# Antibody recognition of a DUF2325 domain

The target is a DUF2325 domain-containing protein from Bacillota, possibly one domain of a longer chain. The binder is an antibody Fv.

Target sequence: MSVVIVGGHDRMVARYKKICKSYKCKVKVFTQMRADFNKQIGSPDVLVLFTSTVSHKMVRCALDEVDSDRTDIVRCHTSSGTALTEILEECCCKCSKCGGKCDGESA

Starting Fv: VH: QVQLVQSGAEVKKPGASVKVSCKASGYIDTSNQIHWVRQAPGQGLEWMGRITISFGTAKYAPRLQDRVTMTRDTSTSTVYMELSSLRSEDTAVYYCARLDSKTKITYWGQGTTVTVSS VL: DVVMTQSPLSLPVTLGQPASISCKSSQSFLQMYAPNFLHWFQQRPGQSPRRLIYKVSNRLSGVPDRFSGSGSGTDFTLKISRVEAEDVGVYYCMQSVQLPRTFGQGTRLEIK

A model of the two together, with the target as the first chain:
């Protein structure tokens, strides 16, 4: 599973990568706007938007590049490691195994 | 040359279940989602749910969540939609659909007519 | 759920004249961080639906240039500059902002 994270804090990048590795996910993390940002997003399986720490410009660029019919888009107001863990649990968890409470798309 | 081929028409009694298949033939793009949409006679389109290719995880329309199950078989490139406890209101044409992420064309299956009558 | 409301539901048009179809959402796409996740589909009589317009205004390959889309926020429009006989059918908007995906009720385009 491929994951792109947009937003969060620079100091959290290593922790985000460690969390994603524990779920056997490939991850790219973008905490700041870059010149080739749109090219590097690609077509991930999951796009995580940490909305409290991301500019509207970055959000618009990411959403212009992805298709919601290909990419599970998760919007999260907080950017903690715990928040990312909960998102990955919901995206990787079959609802029947987790008691039917997997709901990641409107977070 | 991409085709989504669905299983044939079905006539069911109320309370039964129906399982519709959708098989990809030819080249399929990198879309990670297969969607199911139904259309009652003379009515509009209703989204039923979608299943991901990567993990086989499904999300369902809340109205149908208790009665619908979507599954996949990656070895045969086939997805299934099962609707249980059928009612006359479930009479519809059922479509599977898949987005080609490069062309943005949505490929639709030919439709499967399910008729629920006593 | 995001409710999509189309108007008109029935649209009789004279050949060669323009047509315009409105689609309004119950929630602003800007406030949901999905400003252009609105799409248009056409269903000709007896056929499966097909996408015409991707993300508000992008015509797909093979769609005539007489079709155009526009809008933002809650208000979106599909226009046909000069209606032709082959345009007969039902037109649907669909939001891909969130699950469940929702369609408008459909607009039936007919020739007068």
């Amino acid at each position: 599973m491929s994951v792109v994270i947009v937003g969060g804090h620079d100091r959290m990048v290593a922790r985000y990568k460690k969390i994603c590795k524990s779920y056997k996910c490939k991850v790219k993390v973008f905490t700041q706007m870059r010149a080739d940002f749109n090219k590097q997003i690609g077509s991930p399986d999951v796009l995580v938007l940490f909305t409290s720490t991301v500019s509207h410009k970055m959000v618009r660029c990411a959403l212009d590049e992805v298709d919601s019919d290909r990419t599970d888009i998760v919007r999260c107001h907080t950017s903690s490691g715990t928040a990312l863990t909960e998102i990955l649990e919901e995206c990787c968890c079959k609802c029947s195994k987790c008691g039917g409470k997997c709901d990641g798309e409107s977070a | 040359q991409v085709q989504l081929v669905q299983s044939g028409a079905e006539v069911k009694k109320p309370g039964a279940s129906v399982k519709v298949s959708c098989k990809a033939s030819g080249y399929i793009d990198t879309s990670n989602q297969i969607h199911w949409v139904r259309q009652a006679p003379g009515q509009g389109l209703e989204w039923m749910g979608r299943i991901t290719i990567s993990f086989g995880t499904a999300k369902y329309a809340p109205r149908l969540q208790d009665r619908v199950t979507m599954t996949r078989d990656t070895s045969t490139s086939t997805v299934y939609m099962e609707l249980s406890s059928l009612r006359s209101e479930d009479t519809a044409v059922y479509y599977c659909a898949r987005l080609d992420s490069k062309t943005k064309i949505t490929y639709w299956g030919q439709g499967t007519t399910v008729t629920v009558s006593s | 759920d995001v409710v999509m409301t189309q108007s008109p539901l029935s649209l009789p048009v004279t050949l060669g004249q323009p047509a315009s179809i409105s689609c309004k959402s119950s929630q602003s796409f800007l406030q949901m961080y999905a400003p252009n996740f609105l799409h248009w589909f056409q269903q000709r009589p007896g056929q499966s639906p097909r996408r015409l317009i991707y993300k508000v205004s992008n015509r797909l390959s093979g769609v005539p240039d007489r079709f155009s889309g526009s809008g933002s926020g809650t208000d979106f429009t599909l226009k046909i500059s000069r209606v032709e006989a082959e345009d007969v059918g039902v037109y649907y908007c669909m939001q891909s902002v969130q699950l469940p995906r929702t369609f408008g009720q459909g607009t039936r385009l007919e020739i007068k």

The site includes a helix bearing His56, Val59, Arg60 and Leu63, a polar loop from Asp67 to Thr71, and a strand carrying Asp72 and Arg75, along with Met1 and Asp45.

Antibody residues take the prefix H: (heavy) or L: (light), target residues take none, and numbering is sequential along each chain. All structures and outcomes are computed rather than measured, with each substitution judged from a predicted interface.

## 1. H:Ser54 and L:Pro35

Changing H:serine 54 to lysine and L:proline 35 to phenylalanine is computed to be strongly favorable. The starting Fv has no reliable placement on the target. Now H:Lys54 in CDR-H2 forms a salt bridge with Asp45, while L:Phe35 in CDR-L1 lies against His56, Val59, Arg60 and Leu63. Either the charge pair or the covering of helix surface could settle the complex. This variant becomes the current lead.

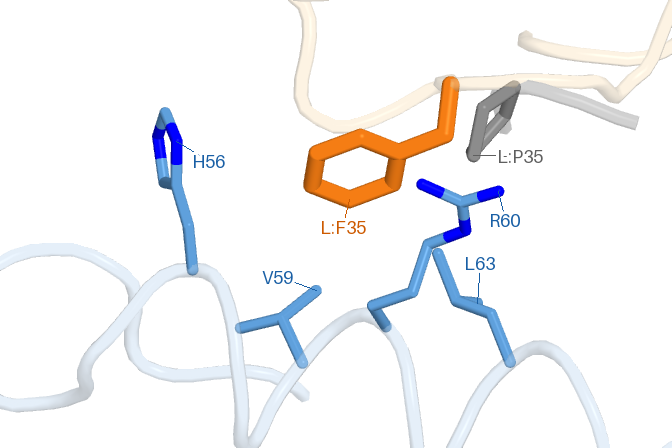
L:proline 35 to phenylalanine beside His56, Val59, Arg60 and Leu63, with the old side chain gray, the new orange and target residues blue. Throughout, dashed lines are the polar contacts of just the one model drawn; some don't hold up in repeat predictions, and the text doesn't count them.

## 2. L:Ala34

The substitution of L:alanine 34 to glycine is computed to be favorable and is kept. Both residues only graze Arg75, but elsewhere L:Arg51 replaces H:Arg98 as a salt-bridge partner of Asp69. H:Leu99 and L:Phe37 also engage the polar loop as H:Asn32 and H:Asp100 withdraw. Glycine's backbone freedom may permit this rearrangement.

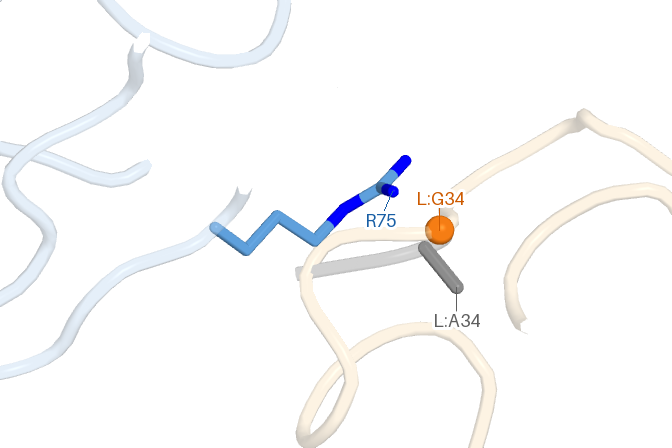
L:alanine 34 to glycine near Arg75.

## 3. H:Ile105

Changing H:isoleucine 105 to phenylalanine is computed to be neutral. Neither side chain at this CDR-H3 position touches the target consistently, and gains and losses around the polar loop appear to balance. The current lead stands.

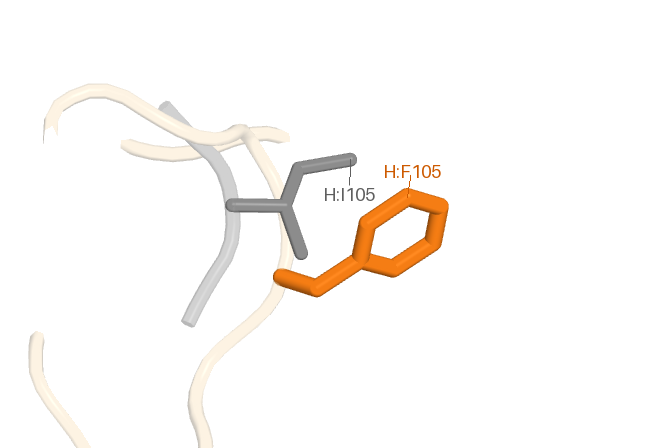
H:isoleucine 105 to phenylalanine, with no target residue near enough to show.

## 4. H:Phe55 and L:Tyr33

Together, H:phenylalanine 55 to tyrosine and L:tyrosine 33 to aspartate are computed to be unfavorable. H:Tyr55 still rests on Met1 and Asp45 and adds a hydrogen bond to the latter. L:Asp33 keeps the backbone hydrogen bond to Arg75 but loses the ring's packing against Thr51, His56 and Val59. The pose shifts, and L:Leu30 leaves His56. Lost helix coverage is the likelier cost, and neither substitution is kept.

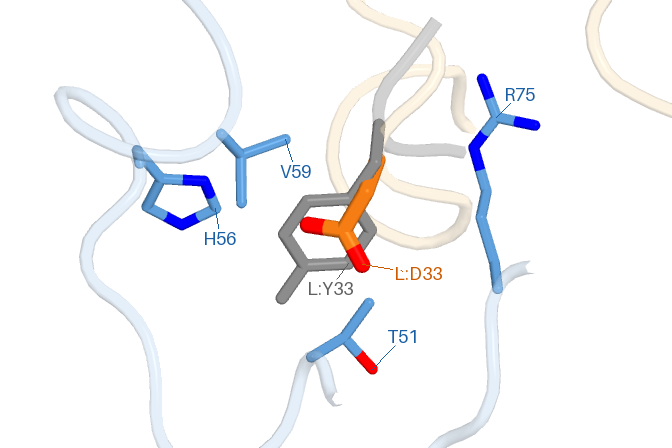
L:tyrosine 33 to aspartate with Thr51, His56, Val59 and Arg75.

## 5. H:Gln33, L:Phe35 and L:Ser96

This variant combines H:glutamine 33 to phenylalanine, L:phenylalanine 35 to proline and L:serine 96 to aspartate, with a neutral computed result. In CDR-H1, H:Phe33 trades a hydrogen bond to Asp72 for packing from Ser68 through Asp72. L:Pro35 retains only Arg60, and L:Asp96 still bonds to Ser68 but brings negative charge near Asp69. Gains on the loop may offset these costs. The current lead is unchanged.

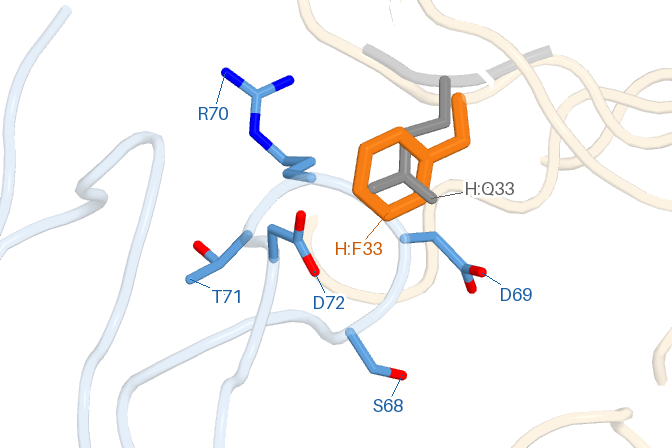
H:glutamine 33 to phenylalanine alongside Ser68 through Asp72.

## 6. H:Asn32, H:Lys54 and L:Gly34

Changing H:asparagine 32 to tyrosine, H:lysine 54 to asparagine and L:glycine 34 to glutamate is computed to be strongly unfavorable. H:Tyr32 finds no stable partner, while H:Asn54 hydrogen-bonds to Asp45, which the lysine by now only brushes. L:Glu34 forms a salt bridge with Arg75, but L:Tyr33 loses its backbone bond there, and L:Leu30 and L:Phe35 leave His56. Disturbing CDR-L1 plausibly outweighs the new charge pair, and the variant is dropped.

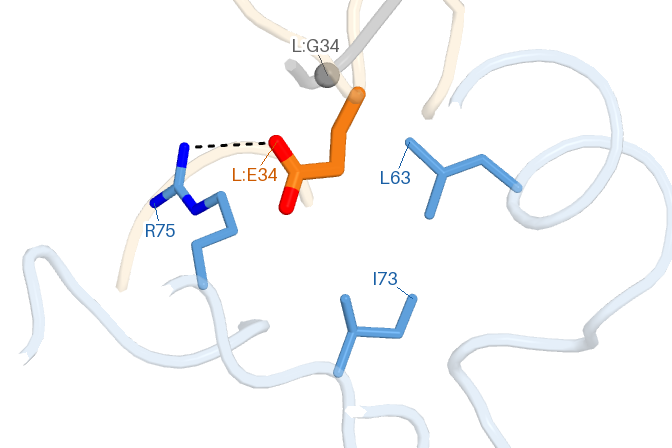
L:glycine 34 to glutamate near Leu63, Ile73 and Arg75.

## 7. H:Phe55, L:Gly34 and L:Phe35

For H:phenylalanine 55 to glutamine, L:glycine 34 to serine and L:phenylalanine 35 to tyrosine, the computed effect is unfavorable. L:Ser34 hydrogen-bonds to Arg75, and L:Tyr35 to His56 with its helix packing intact. H:Gln55, however, gives up Met1 and Asp45. Losing that packing, or glycine's flexibility, may be responsible. The current lead remains.

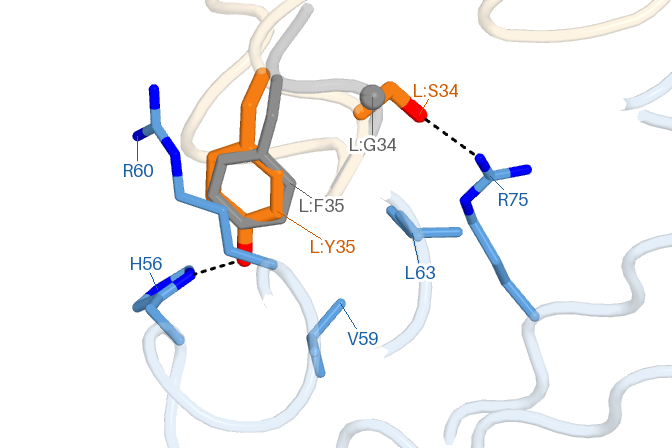
L:phenylalanine 35 to tyrosine and L:glycine 34 to serine with His56, Val59, Arg60, Leu63 and Arg75.

## 8. H:Ser31

Changing H:serine 31 to glutamate makes little computed difference and is not adopted. Where serine skims Asp45 and Arg70, glutamate forms a salt bridge with Arg70 but also approaches the acidic Asp45. Attraction and repulsion probably cancel.

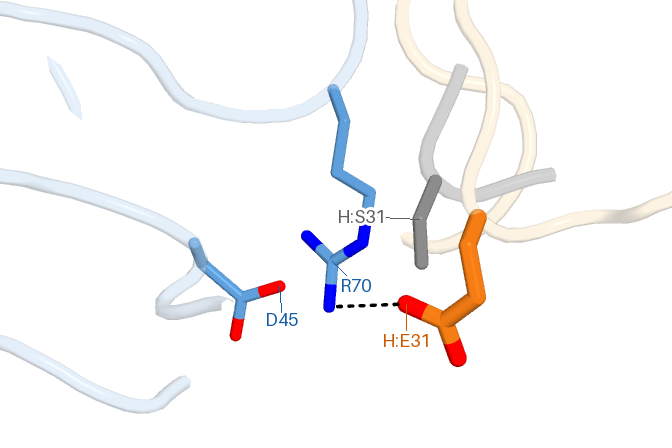
H:serine 31 to glutamate near Asp45 and Arg70.

## 9. H:Ser101, H:Thr106 and L:Phe35

The combination of H:serine 101 to asparagine, H:threonine 106 to leucine and L:phenylalanine 35 to tyrosine is computed to be favorable. H:Asn101 rests against Arg70, which serine scarcely reaches, and H:Leu106 comes just within reach of Asp69. L:Tyr35 again adds a hydrogen bond to His56 while preserving the ring's packing. The gain may come from adding contacts without surrendering any, though no single substitution can be credited. All three enter the current lead.

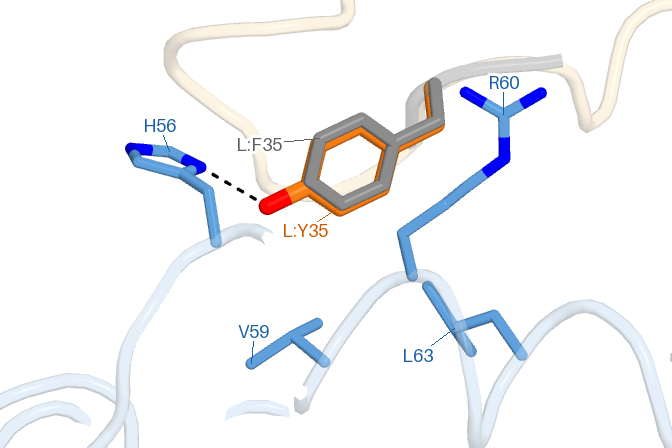
L:phenylalanine 35 to tyrosine against His56, Val59, Arg60 and Leu63.

## 10. H:Ser31 and L:Val97

Pairing H:serine 31 to lysine with L:valine 97 to glutamate is computed to be strongly unfavorable. H:Lys31 stays against Arg70 but loses serine's hydrogen bond to the Asp69 backbone. In CDR-L3, L:Glu97 exchanges a backbone bond to Arg75 for a salt bridge. The pose shifts, breaking the bonds from L:Tyr33 to Arg75 and L:Tyr35 to His56. As in variant 6, a charge pair with Arg75 seems poor compensation, and both substitutions are discarded.

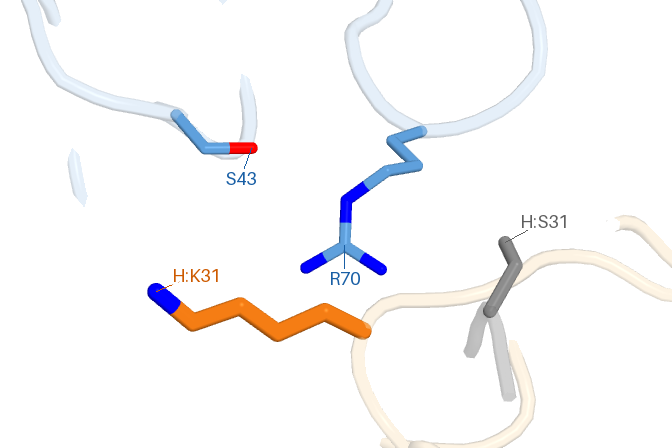
H:serine 31 to lysine near Ser43 and Arg70, with the old binder superimposed on the new pose.

## 11. H:Leu99, L:Leu30 and L:Val97

With H:leucine 99 to isoleucine, L:leucine 30 to isoleucine and L:valine 97 to aspartate, the computed outcome is strongly unfavorable. In the current lead, which is retained, these positions contact Asp67 and Asp69, His56, and Arg75 respectively. The variant cannot be placed reliably, so its contacts offer no explanation.

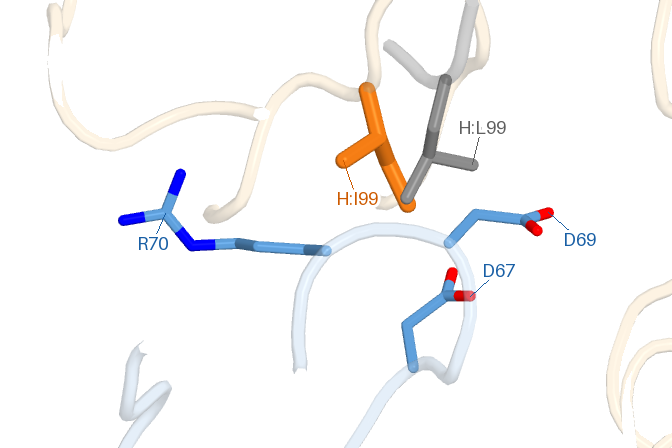
H:leucine 99 to isoleucine with Asp67, Asp69 and Arg70.

## 12. H:Lys59

On its own, H:lysine 59 to asparagine is computed to be unfavorable. Lysine lightly touches Asp72 and Cys91, whereas asparagine grazes Lys94. Such faint contacts explain little, particularly as H:Lys54 regains its salt bridge, but positive charge near Asp72 may help. Lysine stays.

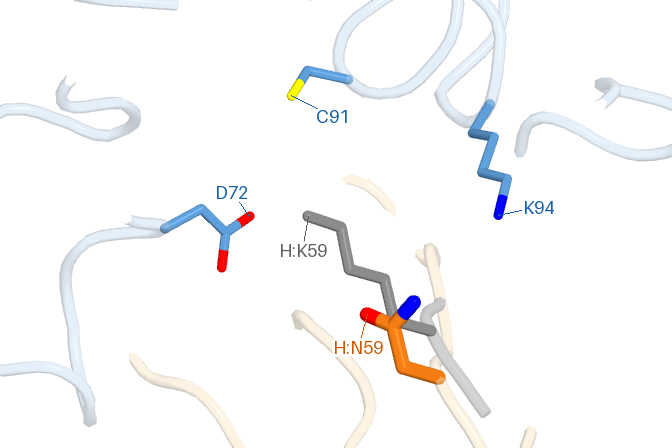
H:lysine 59 to asparagine near Asp72, Cys91 and Lys94.

## 13. H:Gln33

Changing H:glutamine 33 to tryptophan is computed to be unfavorable, so glutamine remains. Tryptophan covers Asp69, Arg70 and Asp72 and gains a backbone bond with Asp69, but lacks glutamine's hydrogen bond to Asp72. Phenylalanine also lacks it in the neutral variant 5, so the indole's bulk may contribute.

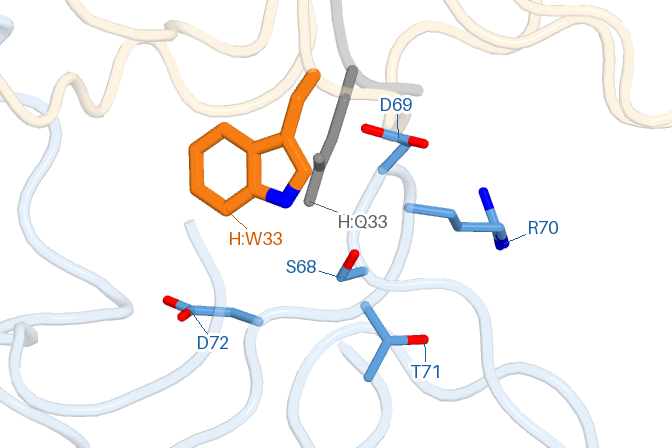
H:glutamine 33 to tryptophan alongside Ser68 through Asp72.

## 14. H:Gln33 and H:Leu99

Together, H:glutamine 33 to phenylalanine and H:leucine 99 to asparagine are computed to be neutral. H:Phe33 again trades the Asp72 hydrogen bond for broader packing. H:Asn99 stays against Asp69 and replaces packing on Asp67 with a hydrogen bond. H:Lys59 and H:Lys104 gain salt bridges, while H:Asn101 leaves Arg70. The polar loop seems to accept alternative arrangements, and the current lead holds.

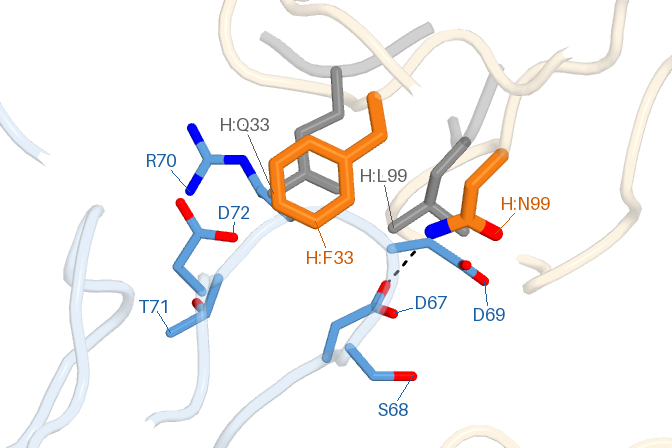
H:glutamine 33 to phenylalanine and H:leucine 99 to asparagine beside Asp67 through Asp72.

## 15. H:Asn101 and L:Tyr35

Changing H:asparagine 101 to leucine and L:tyrosine 35 to aspartate is computed to be strongly unfavorable. H:Leu101 preserves the Arg70 contact. L:Asp35 forms a salt bridge with Arg60 but forfeits the helix packing and the His56 hydrogen bond. A small carboxylate is probably a poor replacement for a ring over nonpolar Val59 and Leu63. Neither substitution is carried forward.

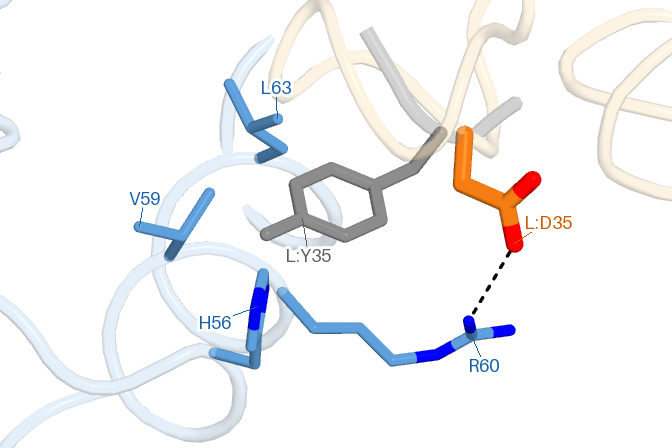
L:tyrosine 35 to aspartate with His56, Val59, Arg60 and Leu63.

## 16. H:Gln33, H:Leu106 and L:Asn36

A variant carrying H:glutamine 33 to tyrosine, H:leucine 106 to phenylalanine and L:asparagine 36 to isoleucine is computed to be strongly unfavorable and is set aside. Each adds packing: H:Tyr33 on Ser68, H:Phe106 on Asp69 and L:Ile36 on Leu63. Yet H:Asn101 leaves Arg70, and L:Tyr33 loses both Thr51 and its backbone bond to Arg75. The new contacts may displace more valuable ones.

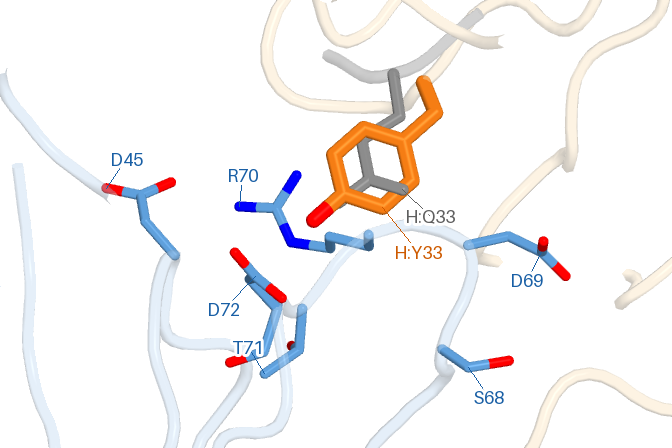
H:glutamine 33 to tyrosine with Asp45 and Ser68 through Asp72.

## 17. H:Ala58, L:Tyr35 and L:Val97

For H:alanine 58 to glutamate, L:tyrosine 35 to histidine and L:valine 97 to isoleucine, the computed result is unfavorable. H:Glu58, like alanine, makes no lasting contact, and L:Ile97 keeps the backbone bond to Arg75. The smaller, more polar L:His35 retains only Arg60, while L:Tyr33 loses its Arg75 bond. Reduced CDR-L1 contact is the likely cause, and the current lead stays.

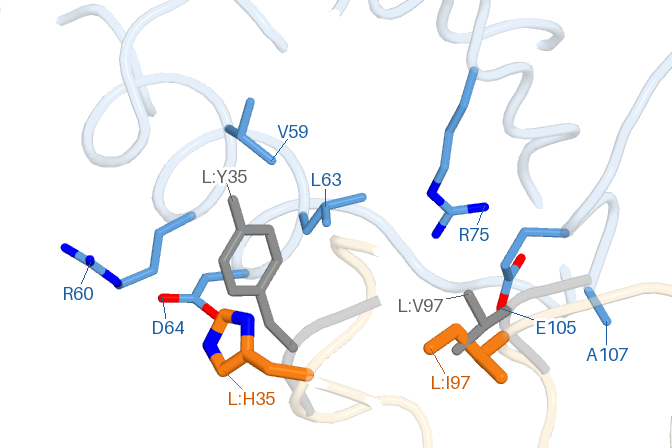
L:tyrosine 35 to histidine and L:valine 97 to isoleucine with Val59, Arg60, Leu63, Asp64 and Arg75.

## 18. H:Lys59 and L:His39

Changing H:lysine 59 to methionine and L:histidine 39 to tyrosine is computed to be unfavorable, and neither is kept. Glancing contacts become closer, with H:Met59 against Asp72 and Cys91 and L:Tyr39 hydrogen-bonded to Ser68. These gains do not explain the outcome, although the loss of lysine's charge echoes variant 12.

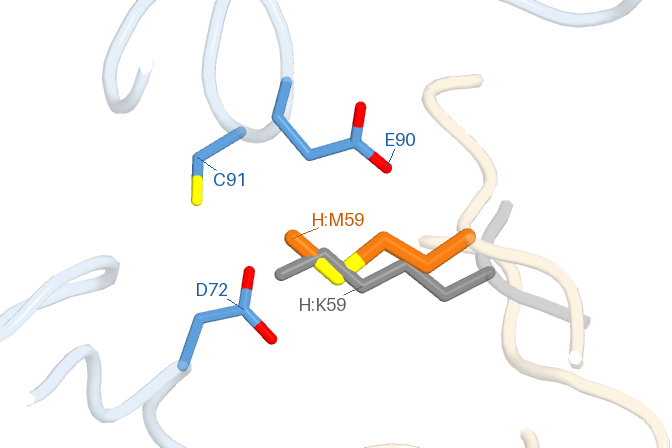
H:lysine 59 to methionine near Asp72, Glu90 and Cys91.

## What the target wants from a binder

The best design overall is variant 9, computed to be far more favorable than the start and modelled with a confident interface. It carries H:Lys54, H:Asn101, H:Leu106, L:Gly34 and L:Tyr35.

Final Fv: VH: QVQLVQSGAEVKKPGASVKVSCKASGYIDTSNQIHWVRQAPGQGLEWMGRITIKFGTAKYAPRLQDRVTMTRDTSTSTVYMELSSLRSEDTAVYYCARLDNKTKILYWGQGTTVTVSS VL: DVVMTQSPLSLPVTLGQPASISCKSSQSFLQMYGYNFLHWFQQRPGQSPRRLIYKVSNRLSGVPDRFSGSGSGTDFTLKISRVEAEDVGVYYCMQSVQLPRTFGQGTRLEIK

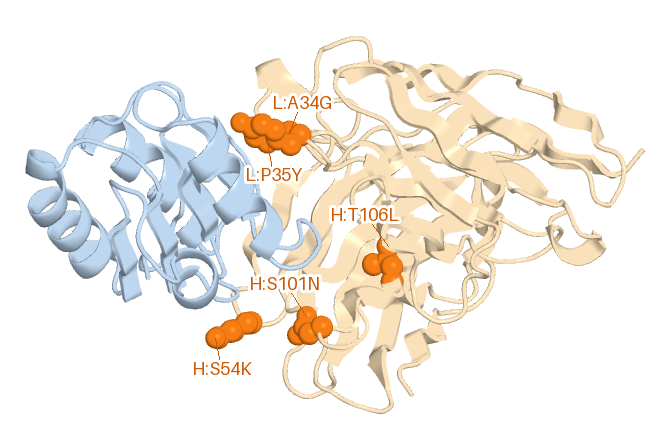
The final complex, with the target pale blue, the binder pale orange and side chains that differ from the start as orange spheres.

On the helix, the predictions favor large aromatic rings, L:Tyr33 and L:Tyr35 (or L:Phe35), flanked by nonpolar L:Leu30 and L:Phe37. They prefer the flexible L:Gly34 between the rings, and backbone hydrogen bonds from L:Tyr33 and L:Val97 to Arg75.

Around the polar loop, the favored design supplies positive charges and hydrogen-bonding groups. L:Arg51 and L:Arg101 pair with Asp69, H:Arg50 and H:Gln33 engage Asp72 with H:Lys59 nearby, and H:Ser31 and L:Ser96 bond to the loop. H:Leu99 and H:Asn101 add packing there, while aromatic H:Phe55 covers Met1 and Asp45.

The predictions disfavor replacing H:Gln33 with tryptophan or removing H:Lys59. They also disfavor every variant with an acidic residue in place of L:Tyr33, L:Gly34, L:Tyr35 or L:Val97, although none of these is tested alone. On this surface, a new salt bridge to Arg60 or Arg75 is not expected to repay lost aromatic packing or backbone hydrogen bonds.